# Substitutions in a nanobody against a MaoC-like dehydratase

The target is a MaoC-like dehydratase from Pseudomonadota.

Target sequence: MMRDFLNGLVGTSAVFSRTVSETDVSGFAQITGDDHPNHTDESYARSVGLGGRVAQGALLVGFIAGASSRYLEQVGRPAVSYGYDNVRFLNLVGIGDRLEIIYEITGVDHAKNNAAATVHITNERGELVAAGTNILHFTSS

Starting nanobody, numbered sequentially along the chain: QLQLVESGGGLVQAGGSMRLSCAASRNVTFAVMGWHRQAPGKQRELVAKIVSVYTFYADSVKGRFTISRDNTKNTVYLQMNSLKVEDTAVYYCAATLEENYETYWGQGTQVTVSS

Computed backbone of the complex, before any changes:
Amino acid sequence: MMRDFLNGLVGTSAVFSRTVSETDVSGFAQITGDDHPNHTDESYARSVGLGGRVAQGALLVGFIAGASSRYLEQVGRPAVSYGYDNVRFLNLVGIGDRLEIIYEITGVDHAKNNAAATVHITNERGELVAAGTNILHFTSS
Amino acid sequence: QLQLVESGGGLVQAGGSMRLSCAASRNVTFAVMGWHRQAPGKQRELVAKIVSVYTFYADSVKGRFTISRDNTKNTVYLQMNSLKVEDTAVYYCAATLEENYETYWGQGTQVTVSS
Repeated sequence: MMRDFLNGLVGTSAVFSRTVSETDVSGFAQITGDDHPNHTDESYARSVGLGGRVAQGALLVGFIAGASSRYLEQVGRPAVSYGYDNVRFLNLVGIGDRLEIIYEITGVDHAKNNAAATVHITNERGELVAAGTNILHFTSS
Repeated sequence: QLQLVESGGGLVQAGGSMRLSCAASRNVTFAVMGWHRQAPGKQRELVAKIVSVYTFYADSVKGRFTISRDNTKNTVYLQMNSLKVEDTAVYYCAATLEENYETYWGQGTQVTVSS
């Protein structure tokens, strides 16, 4: 039953949409301590060629976790995040950017009861800003 | 490396329809695919993108344009209905590959909408 359930997840997906706010970036800095001037100081970020403050890479991983929560609501089975593999930040994300996080199950590991989700984060300009894999572990009950 | 070749452009009267095709030189099933356009004197803008089964559109074309793909033919389409003069532009296909995260562009196809 678990094997058939996991096999049935392959190809299923969710999308999570997020417009990056100033409070997203400042709140993340406060909570995590990632308050580098790249993220917190508009003048500094412009002076080093970023065009203004940019979102923390790890905040984008937080949005991947948001997408996994939307996906797990669809599935309705107990699971926890096992990990993230090969996360890359491919283009800068500014305040006001509108992001789409596409979360698709592309593989399963029956030995561990894991499912692997391939994740793409794209912006309203059509750029891929981040990509990676999120591993879900499904518990037996 | 990936080659993208757009086709289907040309002259069409306002209110008309046109279908653009983008043939990829290899499998693009897992690529982020998009159509962009550039009108004279303007910056290139996203028109539509498809990621997995999800499609997204610029506000200016929503309800009139449809992006789709046929993975068996390595081809992405843009169906353009209710065309307006302001849709006149060079239309470019773009693909960002999963394996290297590089974005590849076609050479573009001209769409001209006459009043």

All structures and binding outcomes described here are computational predictions, not laboratory measurements.

## Y54Q

Replacing Y54 in the binder's CDR2 with glutamine sends computed binding sharply down. The tyrosine lies against target S13, A14, V15 and I102, and hydrogen-bonds to the S13 side chain and the backbone of S13 and A14. With glutamine, the binder cannot be placed reliably. Glutamine can also form hydrogen bonds, so the missing ring is a likely cause.

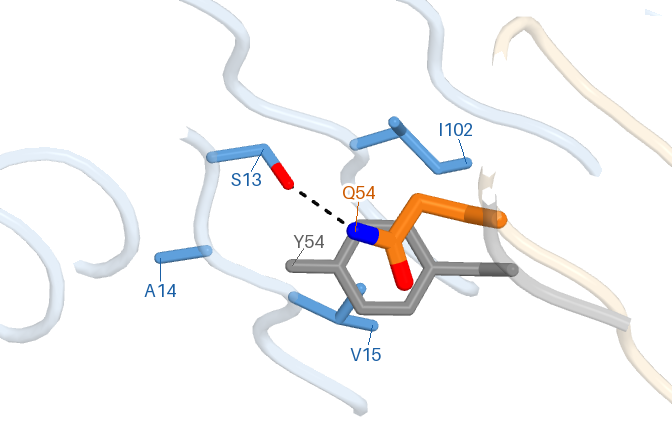
Y54Q beside target S13, A14, V15 and I102, with the old side chain in gray, the new one in orange and target residues in blue. Only one of the repeated predictions is pictured each time, with dashes for its possible hydrogen bonds; the text follows the consensus of the predictions, so the two can differ.

## Y54M

With methionine at binder position 54, the modelled interface deteriorates severely. No dependable binding arrangement emerges. Methionine is hydrophobic but has neither the flat ring nor the hydroxyl of tyrosine, which suggests that hydrophobicity alone does not satisfy these target strands.

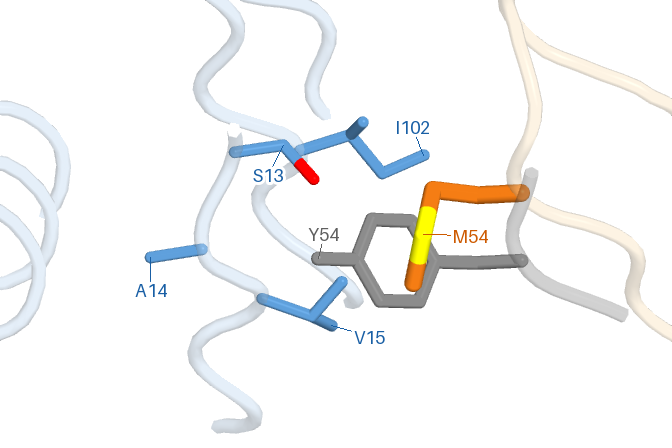
Y54M with target S13, A14, V15 and I102.

## K49N

Computed binding goes down when K49 in CDR2 becomes asparagine. The lysine rests against target T122 and hydrogen-bonds to it and to the N123 backbone. Asparagine bonds to the backbone of target G126 instead, probably because it lacks the reach. Binder F30 and F56 pick up contacts, while V32 and L46 lose some and Y54 gives up its bond to the target S13 backbone.

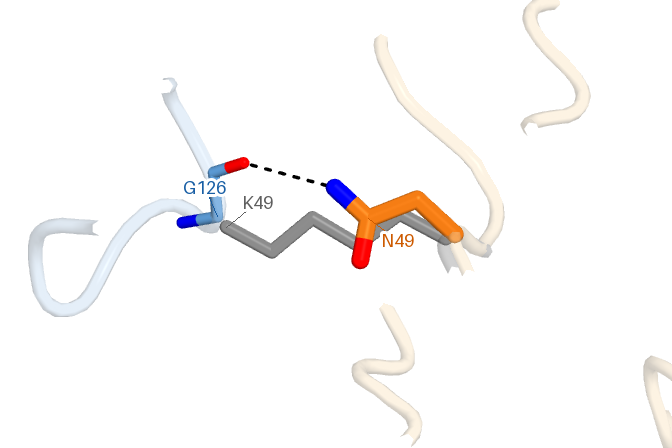
K49N near target G126, with the old binder superimposed on the new pose.

## L97A

The CDR3 substitution L97A improves the modelled interface. Neither leucine nor alanine touches the target consistently, so direct contacts do not explain the gain. A smaller side chain may let the loop settle more favorably. L97A is carried forward in the best design so far.

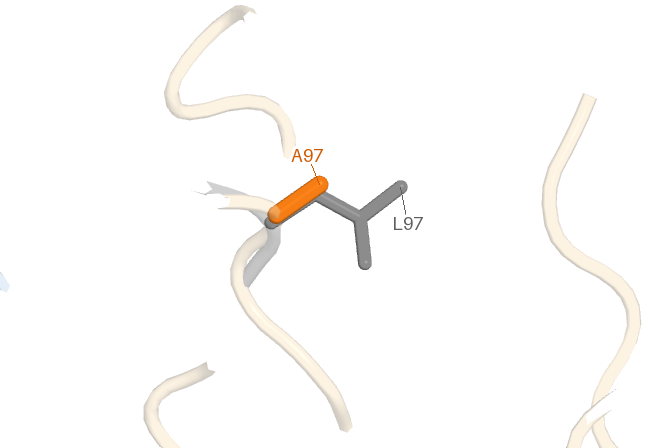
L97A, with no target residue close enough to be drawn.

## E99S

Adding E99S in CDR3 leaves computed binding essentially unchanged. Neither side chain has a lasting contact with the target, consistent with a position where the charge matters little. The best design so far retains E99.

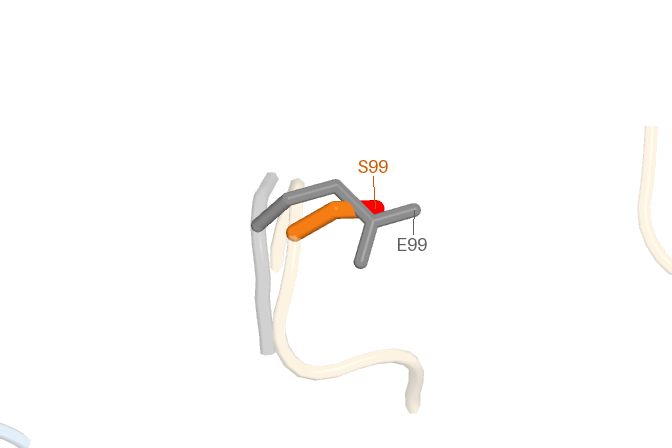
E99S, with no target residue near enough to show.

## V32P

The modelled interface deteriorates with V32P in CDR1. Valine touches target H120 and T122, whereas proline keeps only H120, and binder K49 also stops leaning on T122. New contacts from binder F30 to target E104 and from binder E98 to target H120 apparently do not compensate. Proline may also constrain the loop backbone unfavorably.

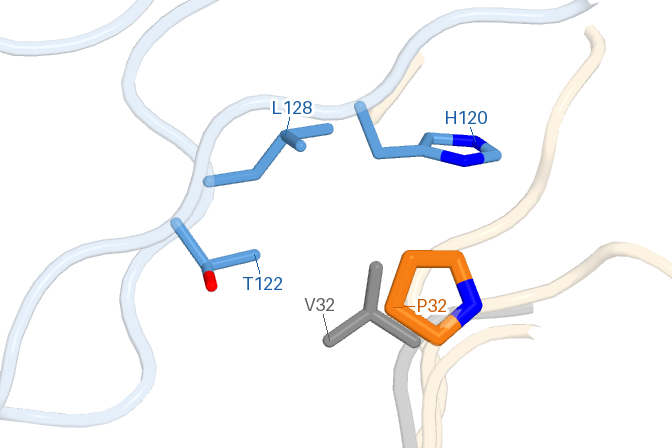
V32P with target H120, T122 and L128.

## F56H

Changing F56 in CDR2 to histidine brings computed binding down steeply. Phenylalanine covers target E100 and I102, and the histidine design has no reliable placement. A smaller, more polar ring is probably a poor partner for the hydrophobic I102.

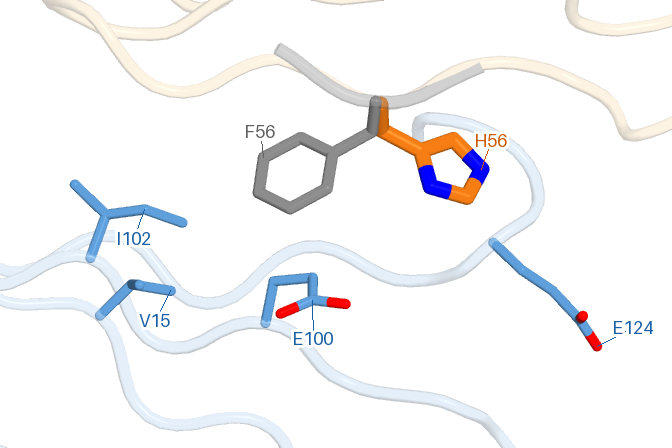
F56H overlaid on the earlier design's pose, with target V15, E100, I102 and E124.

## K49S

Serine in place of binder K49 makes the modelled interface deteriorate greatly. Where lysine hydrogen-bonds to target T122 and N123, the serine design yields no trustworthy complex. Together with K49N, this suggests that a polar group here needs a long side chain to reach its partners.

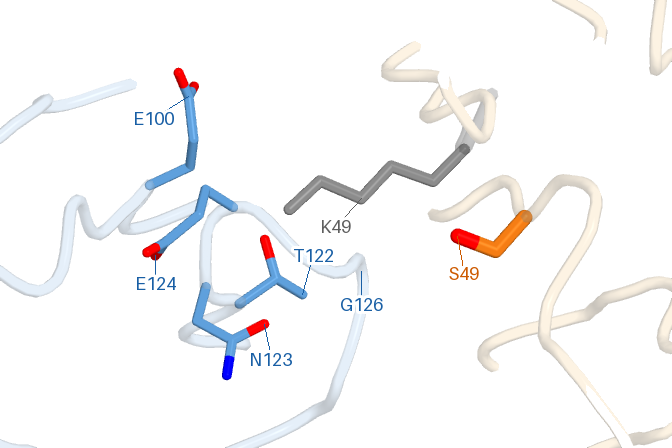
K49S with target E100, T122, N123, E124 and G126.

## E98L

Computed binding goes far down with E98L in CDR3. In the best design so far, the glutamate hydrogen-bonds to target H120. Leucine still touches that histidine but cannot accept a hydrogen bond, so the polar interaction appears to be what counts.

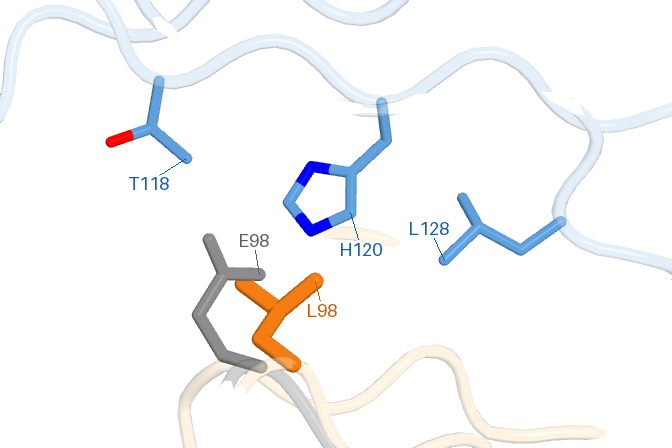
E98L with target T118, H120 and L128.

## Y101N

When Y101 in CDR3 becomes asparagine, the modelled interface deteriorates sharply. Tyrosine spreads across target R88, L90, L128 and A131, a largely hydrophobic patch. The asparagine design finds no convincing position on the target, plausibly because a small amide cannot cover that surface.

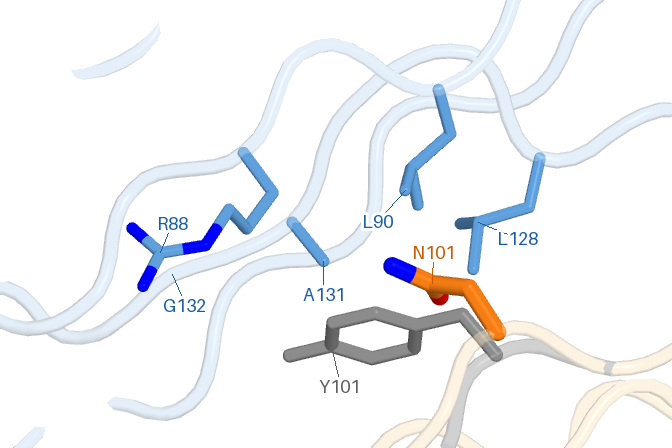
Y101N overlaid on the earlier design's pose, with target R88, L90, L128, A131 and G132.

## M33Q

With M33Q in CDR1, computed binding goes up by a wide margin. Neither residue makes a persistent target contact, so the effect is probably indirect. Binder A31 now meets target H120 and L128, and binder E98 nestles against H120, while binder V51 loses touch with it. Glutamine may adjust how the neighboring loops sit around this histidine. M33Q joins L97A in the best design so far.

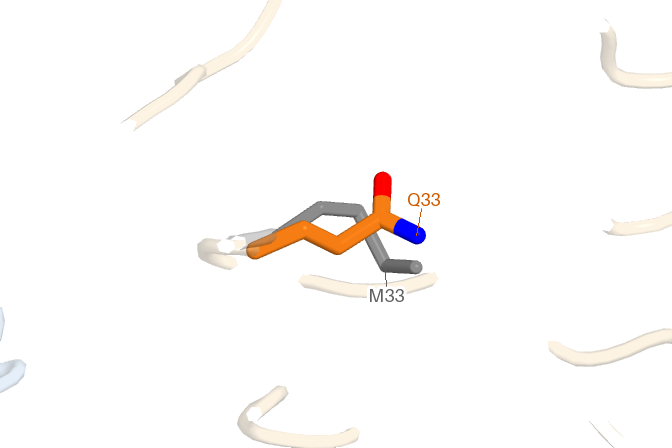
M33Q, with no target residue within drawing distance.

## Y54K

Lysine at binder position 54 drives computed binding strongly down. It keeps contact with target V15 and I102 and forms a salt bridge with E100, but loses the tyrosine's hydrogen bonds to S13 and its contacts with S13 and A14. The binder shifts, and despite gains at its K49 and V51, its A31 leaves target H120 and L128 and its V32 leaves T122. As with glutamine and methionine, a flexible chain seems unable to stand in for the phenolic ring.

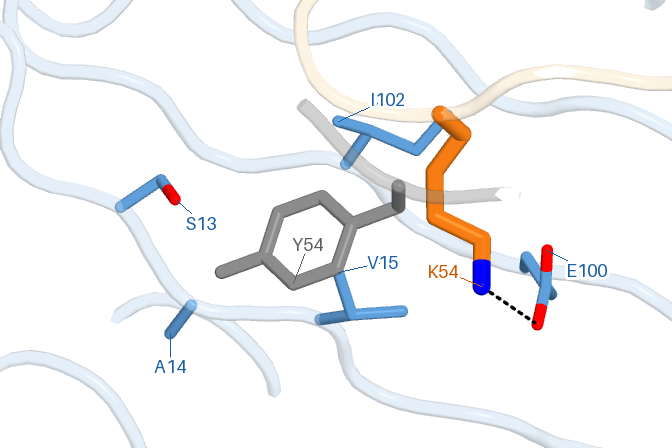
Y54K with target S13, A14, V15, E100 and I102.

## V51F

The CDR2 substitution V51F causes a large deterioration of the modelled interface. Valine sits against target I102, and with phenylalanine the binder's placement becomes uncertain. The ring is probably too bulky for the space between CDR2 and the target strands.

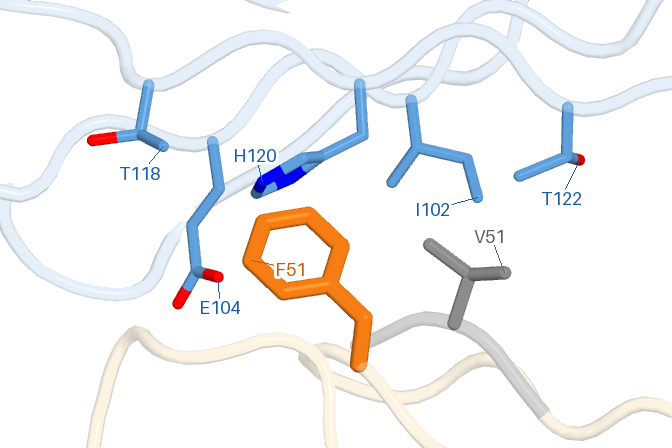
V51F with target I102, E104, T118, H120 and T122.

## A31W

Computed binding drops steeply when A31 in CDR1 becomes tryptophan. Alanine fits against target H120 and L128, while tryptophan holds no stable contact, suggesting that it cannot fit there. Binder V32 and V51 gain contact with H120, but binder E98 no longer rests against it, and binder K49 loses a salt bridge to target E100 that is present in the best design so far.

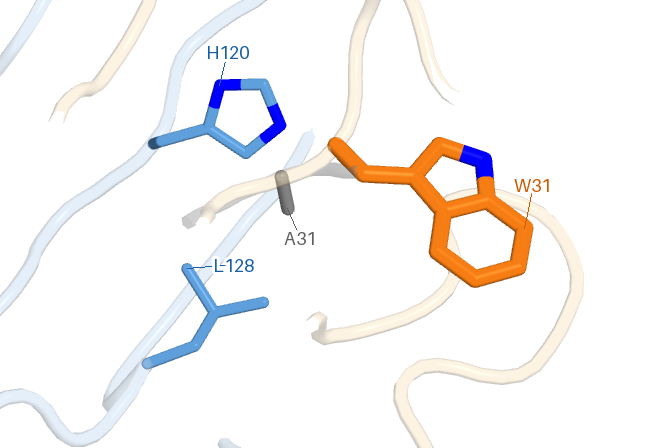
A31W with target H120 and L128.

## Y101W

With tryptophan replacing binder Y101, the modelled interface deteriorates. The new ring retains target L90, L128 and A131 but loses R88, and binder E98 no longer lies against target H120. The setback is milder than with asparagine, which suggests that an aromatic ring suits this patch and that tyrosine has the better shape. Y101 stays.

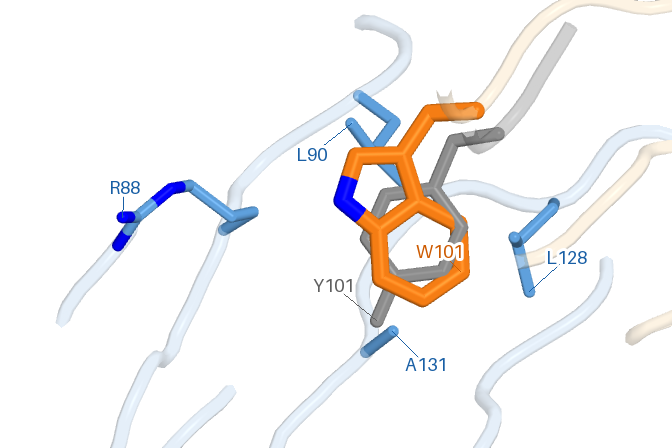
Y101W with target R88, L90, L128 and A131.

## L97A with M33Q

The best design overall carries L97A and M33Q, and its computed binding is far above that of the starting nanobody. Its interface is predicted with confidence, although neither substituted residue contacts the target steadily.

Final sequence: QLQLVESGGGLVQAGGSMRLSCAASRNVTFAVQGWHRQAPGKQRELVAKIVSVYTFYADSVKGRFTISRDNTKNTVYLQMNSLKVEDTAVYYCAATAEENYETYWGQGTQVTVSS

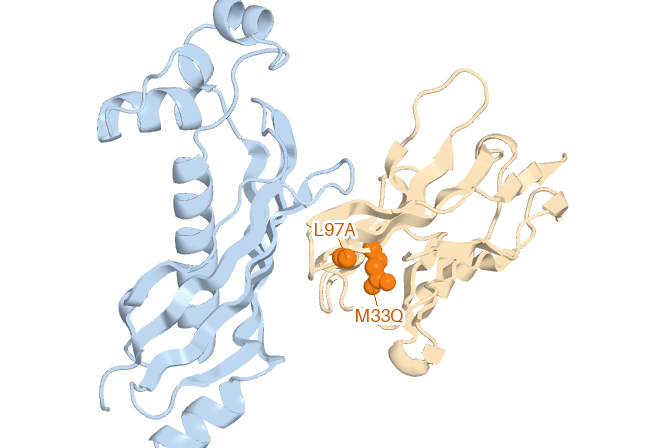
The whole final complex, with the target in pale blue, the binder in pale orange and the substituted side chains Q33 and A97 as orange spheres.

## What the predictions favor

The predictions favor a binder that lays aromatic rings over the target's exposed hydrophobic residues. Binder Y54 covers target S13 to V15 and I102 while hydrogen-bonding to S13. Binder F56 covers target E100 and I102, and binder Y101 spans target R88, L90, L128 and A131.

Polar side chains with enough reach complement these rings. Lysine at binder position 49 engages target E100, T122 and the N123 backbone, and glutamate at position 98 hydrogen-bonds to target H120. Compact side chains suit binder positions 31, 32 and 51, where alanine and the two valines lie close to the target. Binder L46, S52 and T96 also make contacts, but their preferences are untested.

The modelled results argue against replacing the aromatic residues with smaller or flexible ones, shortening K49, making position 98 hydrophobic, placing proline at 32, or adding bulk at 31, 51 or 101. They favor keeping the contacting side chains and pairing them with glutamine at 33 and alanine at 97, just outside the contact surface.